Shaping a minibinder against an archaeal RelE/ParE toxin

The target was an archaeal type II toxin-antitoxin system toxin of the RelE/ParE family, possibly a single domain of it: MFEFDLSDKFRKTLIKLSKKDPIIARAINRKIKEIINRSEEEIHIYKNLMHGLKNLKRVHITEWLIMTFEVDLENKIILFTNIASRDDVYKRK

The starting binder had 87 residues: MKIRYKEVDYEDYSFEELLEILKKMSKKDLALFIYNTVDDFEGFDEFYEKAKNFAKNPEKISLKEILEFAEEFFKKVFEKEKELRKQ

Predicted structure:
């Protein structure tokens, strides 16, 4: 199991979503649990956000909402970096 | 675009248990779940176009056809996870 942390940006968005939509906040938490429980070998099943960003990965929370995370295999730590719309996740990097 | 708030956690289930959960989903929800999973995972590009088409027009496809596609896709996902765990 990976250790994990949340970026400041991620925490702010998650707090906002938890107040507005508890169901989507629960979906985010379940996806975090799925990801951190992957082995170091299995974590590679997730696609990278962009071709050149080998350690920055993405998953859907809903059909339009994307969660991004960075994998540090050396330290066995995952940093959850952002939650944004599909349109916004590619623009704000 | 509509937000869907239900989630299927396939990691907690055997392949057979996942299929039983998928049978309980609406056709629209199932099509979207499959499409998102195909798009999240590396190495499943062969499923991408069909999954995308199902999600765009779920009303044009029978539940049987979507479930058969889901069975084929998730069988390969479980095989890939098993392969990765052996490494």
């Amino acid at each position: 199991m990976f250790e994990f942390d949340l970026s400041d940006k991620f925490r702010k968005t998650l707090i906002k979503l938890s107040k507005k939509d508890p169901i989507i906040a629960r979906a985010i938490n379940r996806k975090i649990k799925e990801i951190i429980n992957r082995s170091e070998e299995e974590i590679h099943i997730y696609k990278n956000l962009m071709h050149g960003l080998k350690n920055l990965k993405r998953v859907h929370i809903t059909e339009w909402l994307i969660m991004t995370f960075e994998v540090d295999l050396e330290n066995k730590i995952i940093l959850f970096t952002n939650i944004a719309s599909r349109d916004d996740v590619y623009k704000r990097k | 675009m509509k937000i869907r708030y239900k989630e299927v956690d396939y990691e907690d289930y055997s392949f057979e248990e996942l299929l039983e959960i998928l049978k309980k989903m609406s056709k629209k929800d199932l099509a979207l779940f499959i499409y998102n999973t195909v798009d999240d995972f590396e190495g499943f590009d062969e499923f991408y176009e069909k999954a995308k088409n199902f999600a765009k027009n779920p009303e044009k496809i029978s539940l049987k056809e979507i479930l058969e596609f889901a069975e084929e896709f998730f069988k390969k996902v479980f095989e890939k996870e098993k392969e990765l765990r052996k490494q």

The site on the target spanned helical residues such as I23, R30, K31, E34 and I45, a strand carrying R58 to H60, and loop residues including R38, Y46, K47 and E63. All structures and binding effects described here were computed, and none was measured. Each step mutated the template, meaning the best binder so far, and was compared with it.

Step 1. Y5A+E7D sharply decreased predicted affinity. In the binder's N-terminal loop, Y5 had made no steady contact and E7 had only grazed target R30. The variant could not be placed confidently on the target, a result those sparse contacts did not explain.

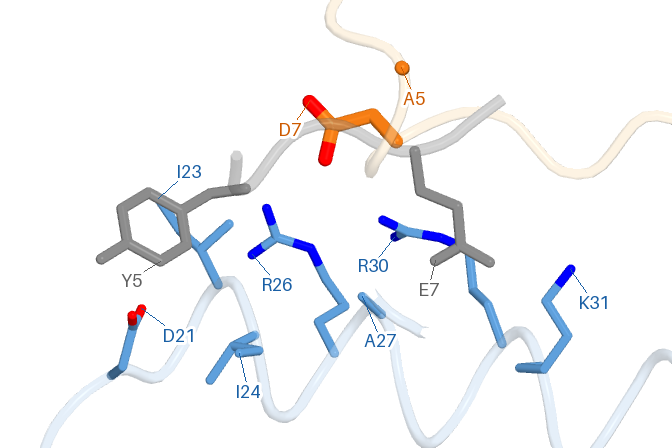
Y5A+E7D laid onto the earlier pose near target I23, A27 and R30, with old side chains gray, new ones orange and target residues blue. Dashes in these pictures mark polar contacts in a single prediction; the text counts only contacts that most of the models share.

Step 2. F41L was predicted to bind more tightly and became the template. Like phenylalanine, this loop leucine lay against target I45 and Y46, but the pose shifted. Binder Y5 gained hydrogen bonds to target E63, and binder D9 a salt bridge to target K31, while binder D40 lost its bridge to target R58. The smaller hydrophobic side chain may have let the binder settle differently.

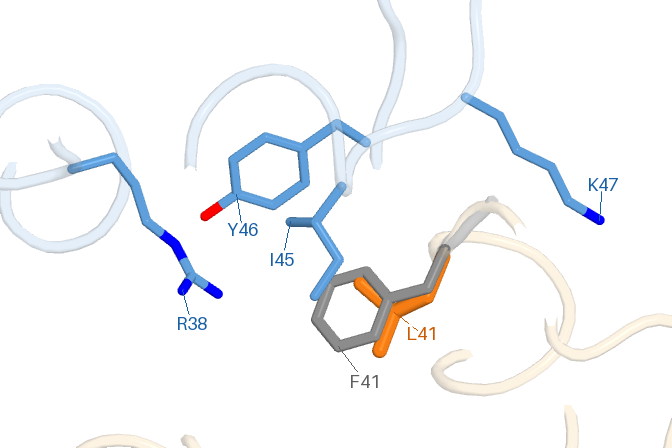
F41L beside target I45, Y46 and K47.

Step 3. V8L+L84I underperformed in silico. Loop position 8 merely brushed target R30 with either residue. In helix 4, L84 had rested on target E42 and I45, whereas isoleucine met target E41 and E42. Giving up a hydrophobic partner may have hurt, although neither mutation was tested alone.

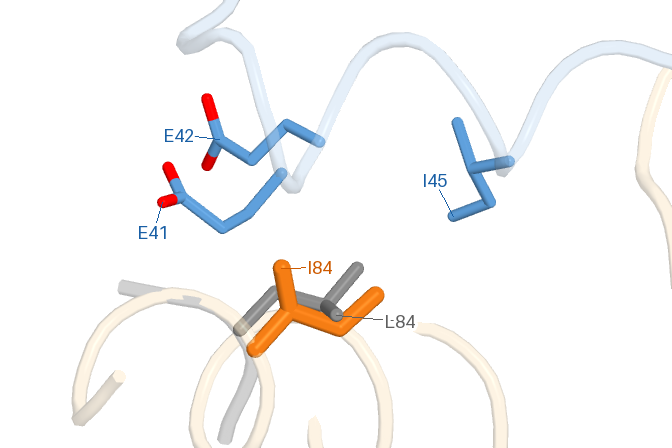
L84I with target E41, E42 and I45.

Step 4. With D12E+E42L, predicted affinity fell steeply. Loop position 12 still hardly reached target R30, and leucine at loop position 42 kept the backbone hydrogen bond to target I45 and the contact with target K47. However, an acid had been removed from beside that lysine, and binder E11 now sat near the like-charged target E42. Either could have been costly.

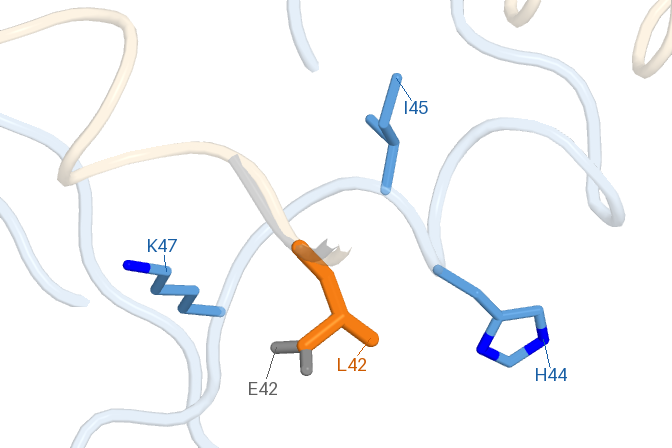
E42L next to target H44, I45 and K47.

Step 5. Y10W+D40W did far worse in silico, yielding no reliable pose. Loop residue Y10 had hydrogen-bonded to target R38. D40, in helix 2, had bonded to the backbone of target K47 and to both backbone and side chain of target H60. Bulky tryptophans probably could not reproduce this polar network, though their effects were not separated.

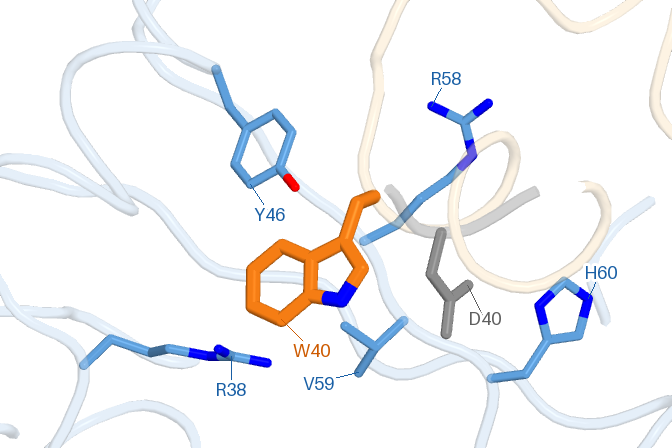
D40W among target R58, V59 and H60.

Step 6. K6Y+E42D greatly increased predicted affinity, and both mutations entered the template. In the N-terminal loop, lysine had touched target I23; tyrosine covered both I23 and I24, a plausible match of aromatic ring to hydrophobic patch. Aspartate preserved the charge and contacts of glutamate. Binder E7 gained a backbone hydrogen bond to target R30, while binder Y5 lost one of its bonds to target E63. The credit belonged to the pair.

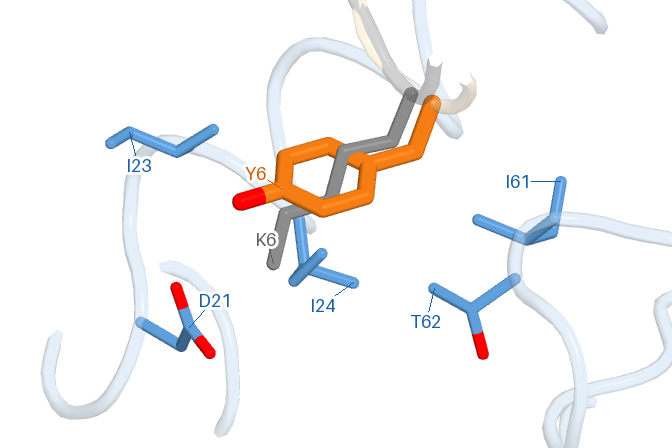
K6Y near target I23, I24 and T62.

Step 7. L41I left predicted affinity essentially unchanged, so leucine stayed. Isoleucine retained target I45 but lost Y46, and a backbone hydrogen bond to target K47 passed from binder D39 to V38. An aliphatic residue of the same size seemed to be tolerated.

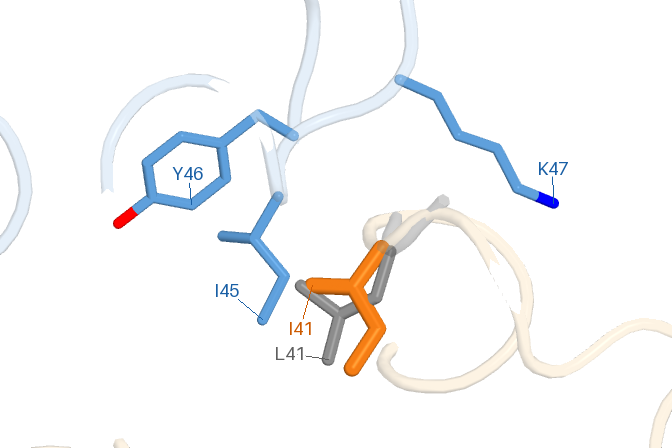
L41I against target I45, Y46 and K47.

Step 8. D42I+D45S was predicted to bind much more weakly. Isoleucine kept the backbone bond to target I45 and added packing on I45 and Y46, but serine in helix 3 abandoned D45's salt bridge to target K47. Binder E81 and L84 also left target I45. Removing both acids near the lysine probably outweighed the added packing.

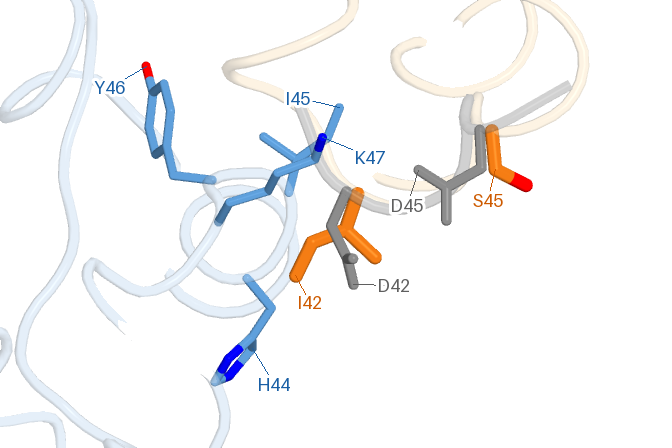
D42I+D45S around target I45, Y46 and K47.

Step 9. Y5K caused a large drop in predicted affinity. Tyrosine had lain on target T62 and hydrogen-bonded to the backbone of target E63. Lysine scarcely reached E63, despite its complementary charge. The ring and its hydrogen bond apparently mattered more than a possible ion pair.

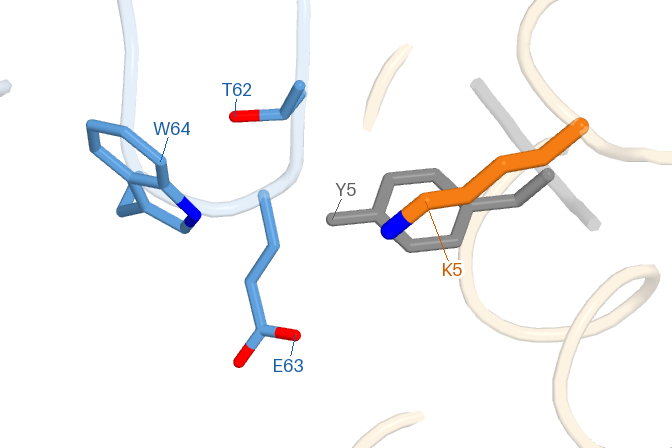
Y5K by target T62, E63 and W64.

Step 10. The Y6L+D9N variant was predicted to bind more weakly. Leucine touched target A27 instead of I23 and I24. Asparagine, in the same loop, gained a hydrogen bond to the backbone of target R30 but lacked aspartate's salt bridges to R30 and K31. Binder E7 also lost its bond to R30. Lost hydrophobic coverage, lost charge or both could have been responsible.

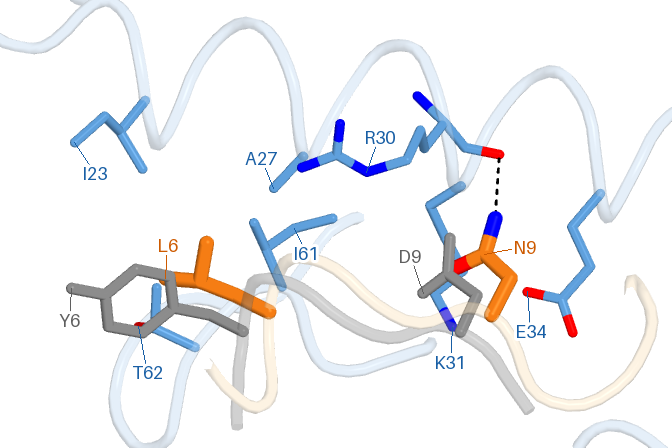
Y6L+D9N with target I23, A27, R30 and K31.

Step 11. E7L+R85V underperformed badly in silico. Leucine lost E7's backbone bond to target R30. Valine in helix 4 still touched target E42 and removed a like-charge encounter with target R38, but gave up the salt bridge to E42. Binder Y5, Y6 and D9 each lost a polar contact too, suggesting a loosened N-terminal loop.

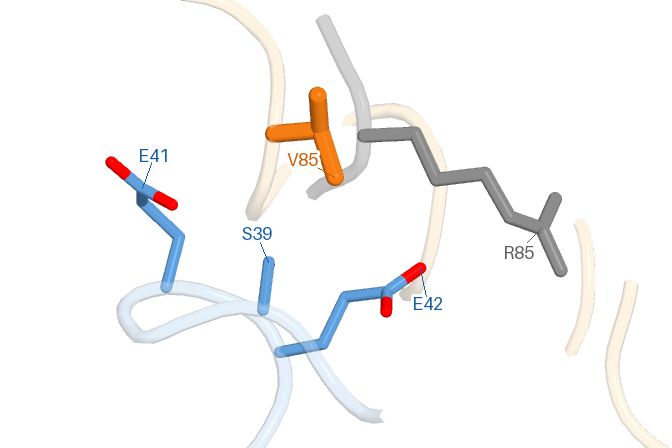
R85V near target E41 and E42.

Step 12. Predicted affinity decreased substantially with L32E. This helix 2 leucine had packed against target E63. Glutamate kept the contact but placed one negative charge beside another, and repulsion was the likely cost, despite a regained hydrogen bond from binder Y5 to that same target residue.

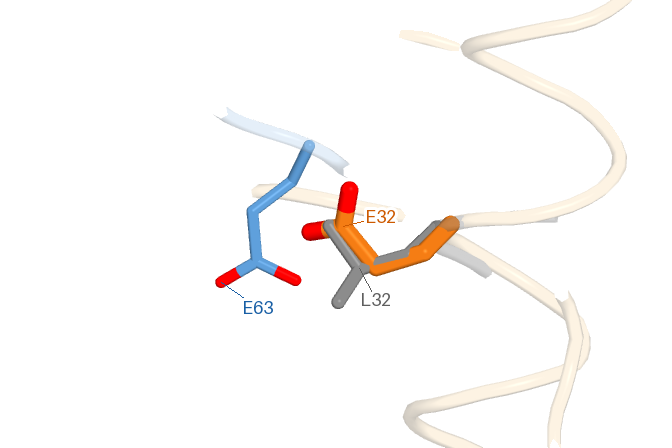
L32E facing target E63.

Step 13. D40M was far weaker in silico, with no trustworthy placement on the target. This time position 40 had changed alone. Methionine offered no carboxylate for hydrogen bonding to target H60, so this result, consistent with the earlier tryptophan variant, pointed to the short polar aspartate as an anchor.

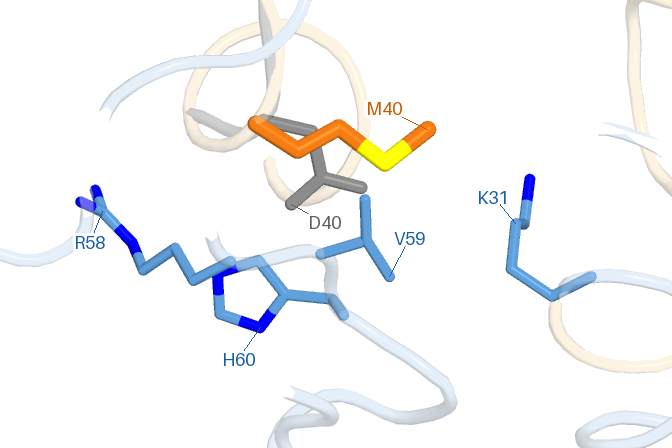
D40M beside target R58, V59 and H60.

Step 14. N36S lowered predicted affinity considerably. Serine in helix 2 still touched target H60, as asparagine had, and binder Y6 even added a contact with target T62. The contacts did not account for the decline.

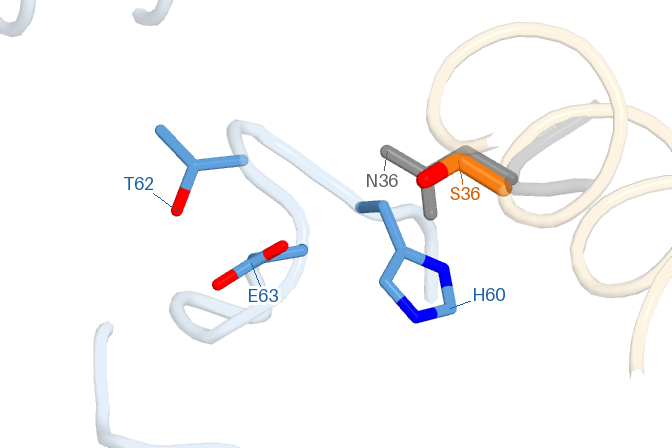
N36S with target H60, T62 and E63.

Step 15. L41W was predicted to bind far more weakly. Tryptophan still met target I45 and Y46, but binder D9 lost its salt bridges to target R30 and K31, and binder E7 its bond to R30. Despite some new contacts elsewhere, the large ring may have disturbed the seating of the N-terminal loop.

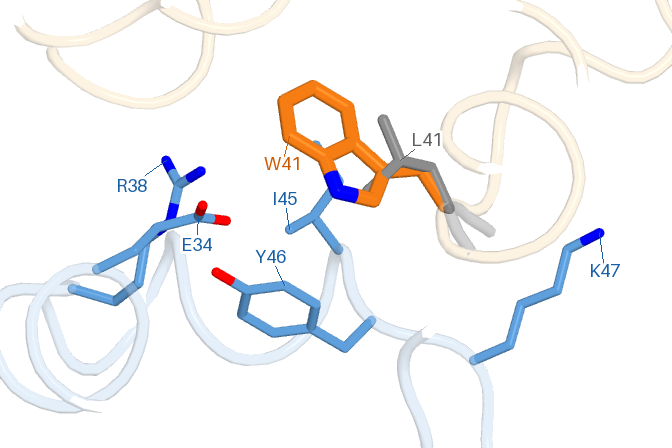
L41W amid target R38, I45, Y46 and K47.

Step 16. L41A also brought a steep decrease in predicted affinity. Alanine lost target Y46 and only skimmed I45 and K47, probably leaving the space underfilled. Together with the phenylalanine, isoleucine and tryptophan designs, this suggested a preference for a medium-sized aliphatic side chain.

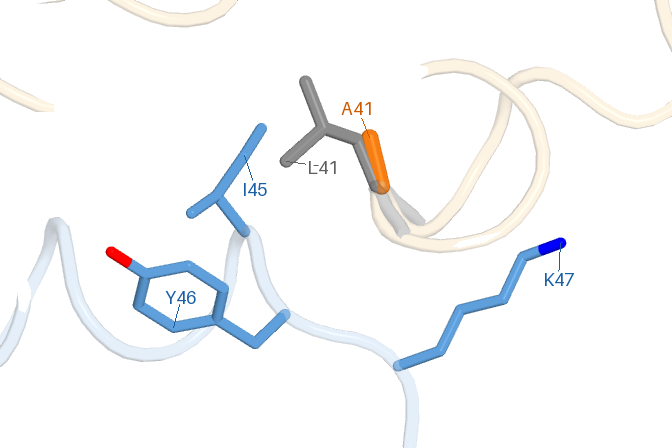
L41A next to target I45, Y46 and K47.

The best design was the template from step 6, carrying K6Y+F41L+E42D. It far outperformed the starting binder in silico, and its interface was modelled with confidence: MKIRYYEVDYEDYSFEELLEILKKMSKKDLALFIYNTVDDLDGFDEFYEKAKNFAKNPEKISLKEILEFAEEFFKKVFEKEKELRKQ

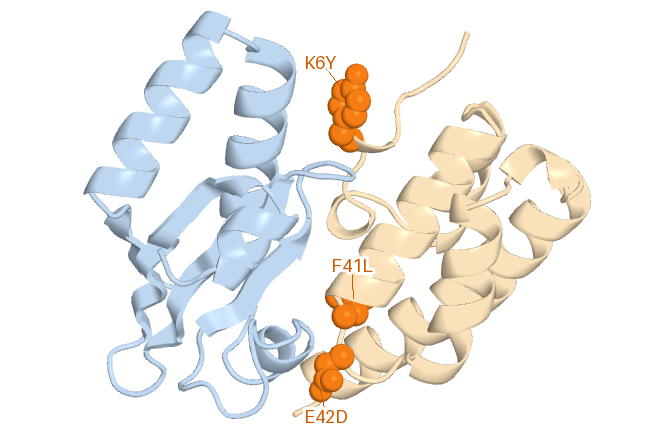
The final complex, with the target pale blue, the binder pale orange and side chains differing from the start as orange spheres.

What, then, did this target want from a binder? At the centre, the predictions favored D40 bonding to target H60, N36 alongside it, and leucine or isoleucine at position 41 against target I45. Binder D39 paired with target K47, R58 and R86, though it was never varied. In the N-terminal loop, they favored tyrosine at position 5 on target T62 and E63. Evidence from paired mutations also supported tyrosine at position 6 over target I23 and I24, and acids facing basic residues: binder E7 and D9 near target R30 and K31, and binder D42 and D45 near target K47. On the same limited evidence, binder L84 suited target I45, and binder R85 suited target E42.

The predictions disfavored large hydrophobic residues at position 40, very small or very large ones at 41, lysine at 5, serine at 36, and an acid at 32 facing target E63. Overall, they favored well-fitted hydrophobic side chains on the target's nonpolar patches, with negative charge directed toward its lysines and arginines.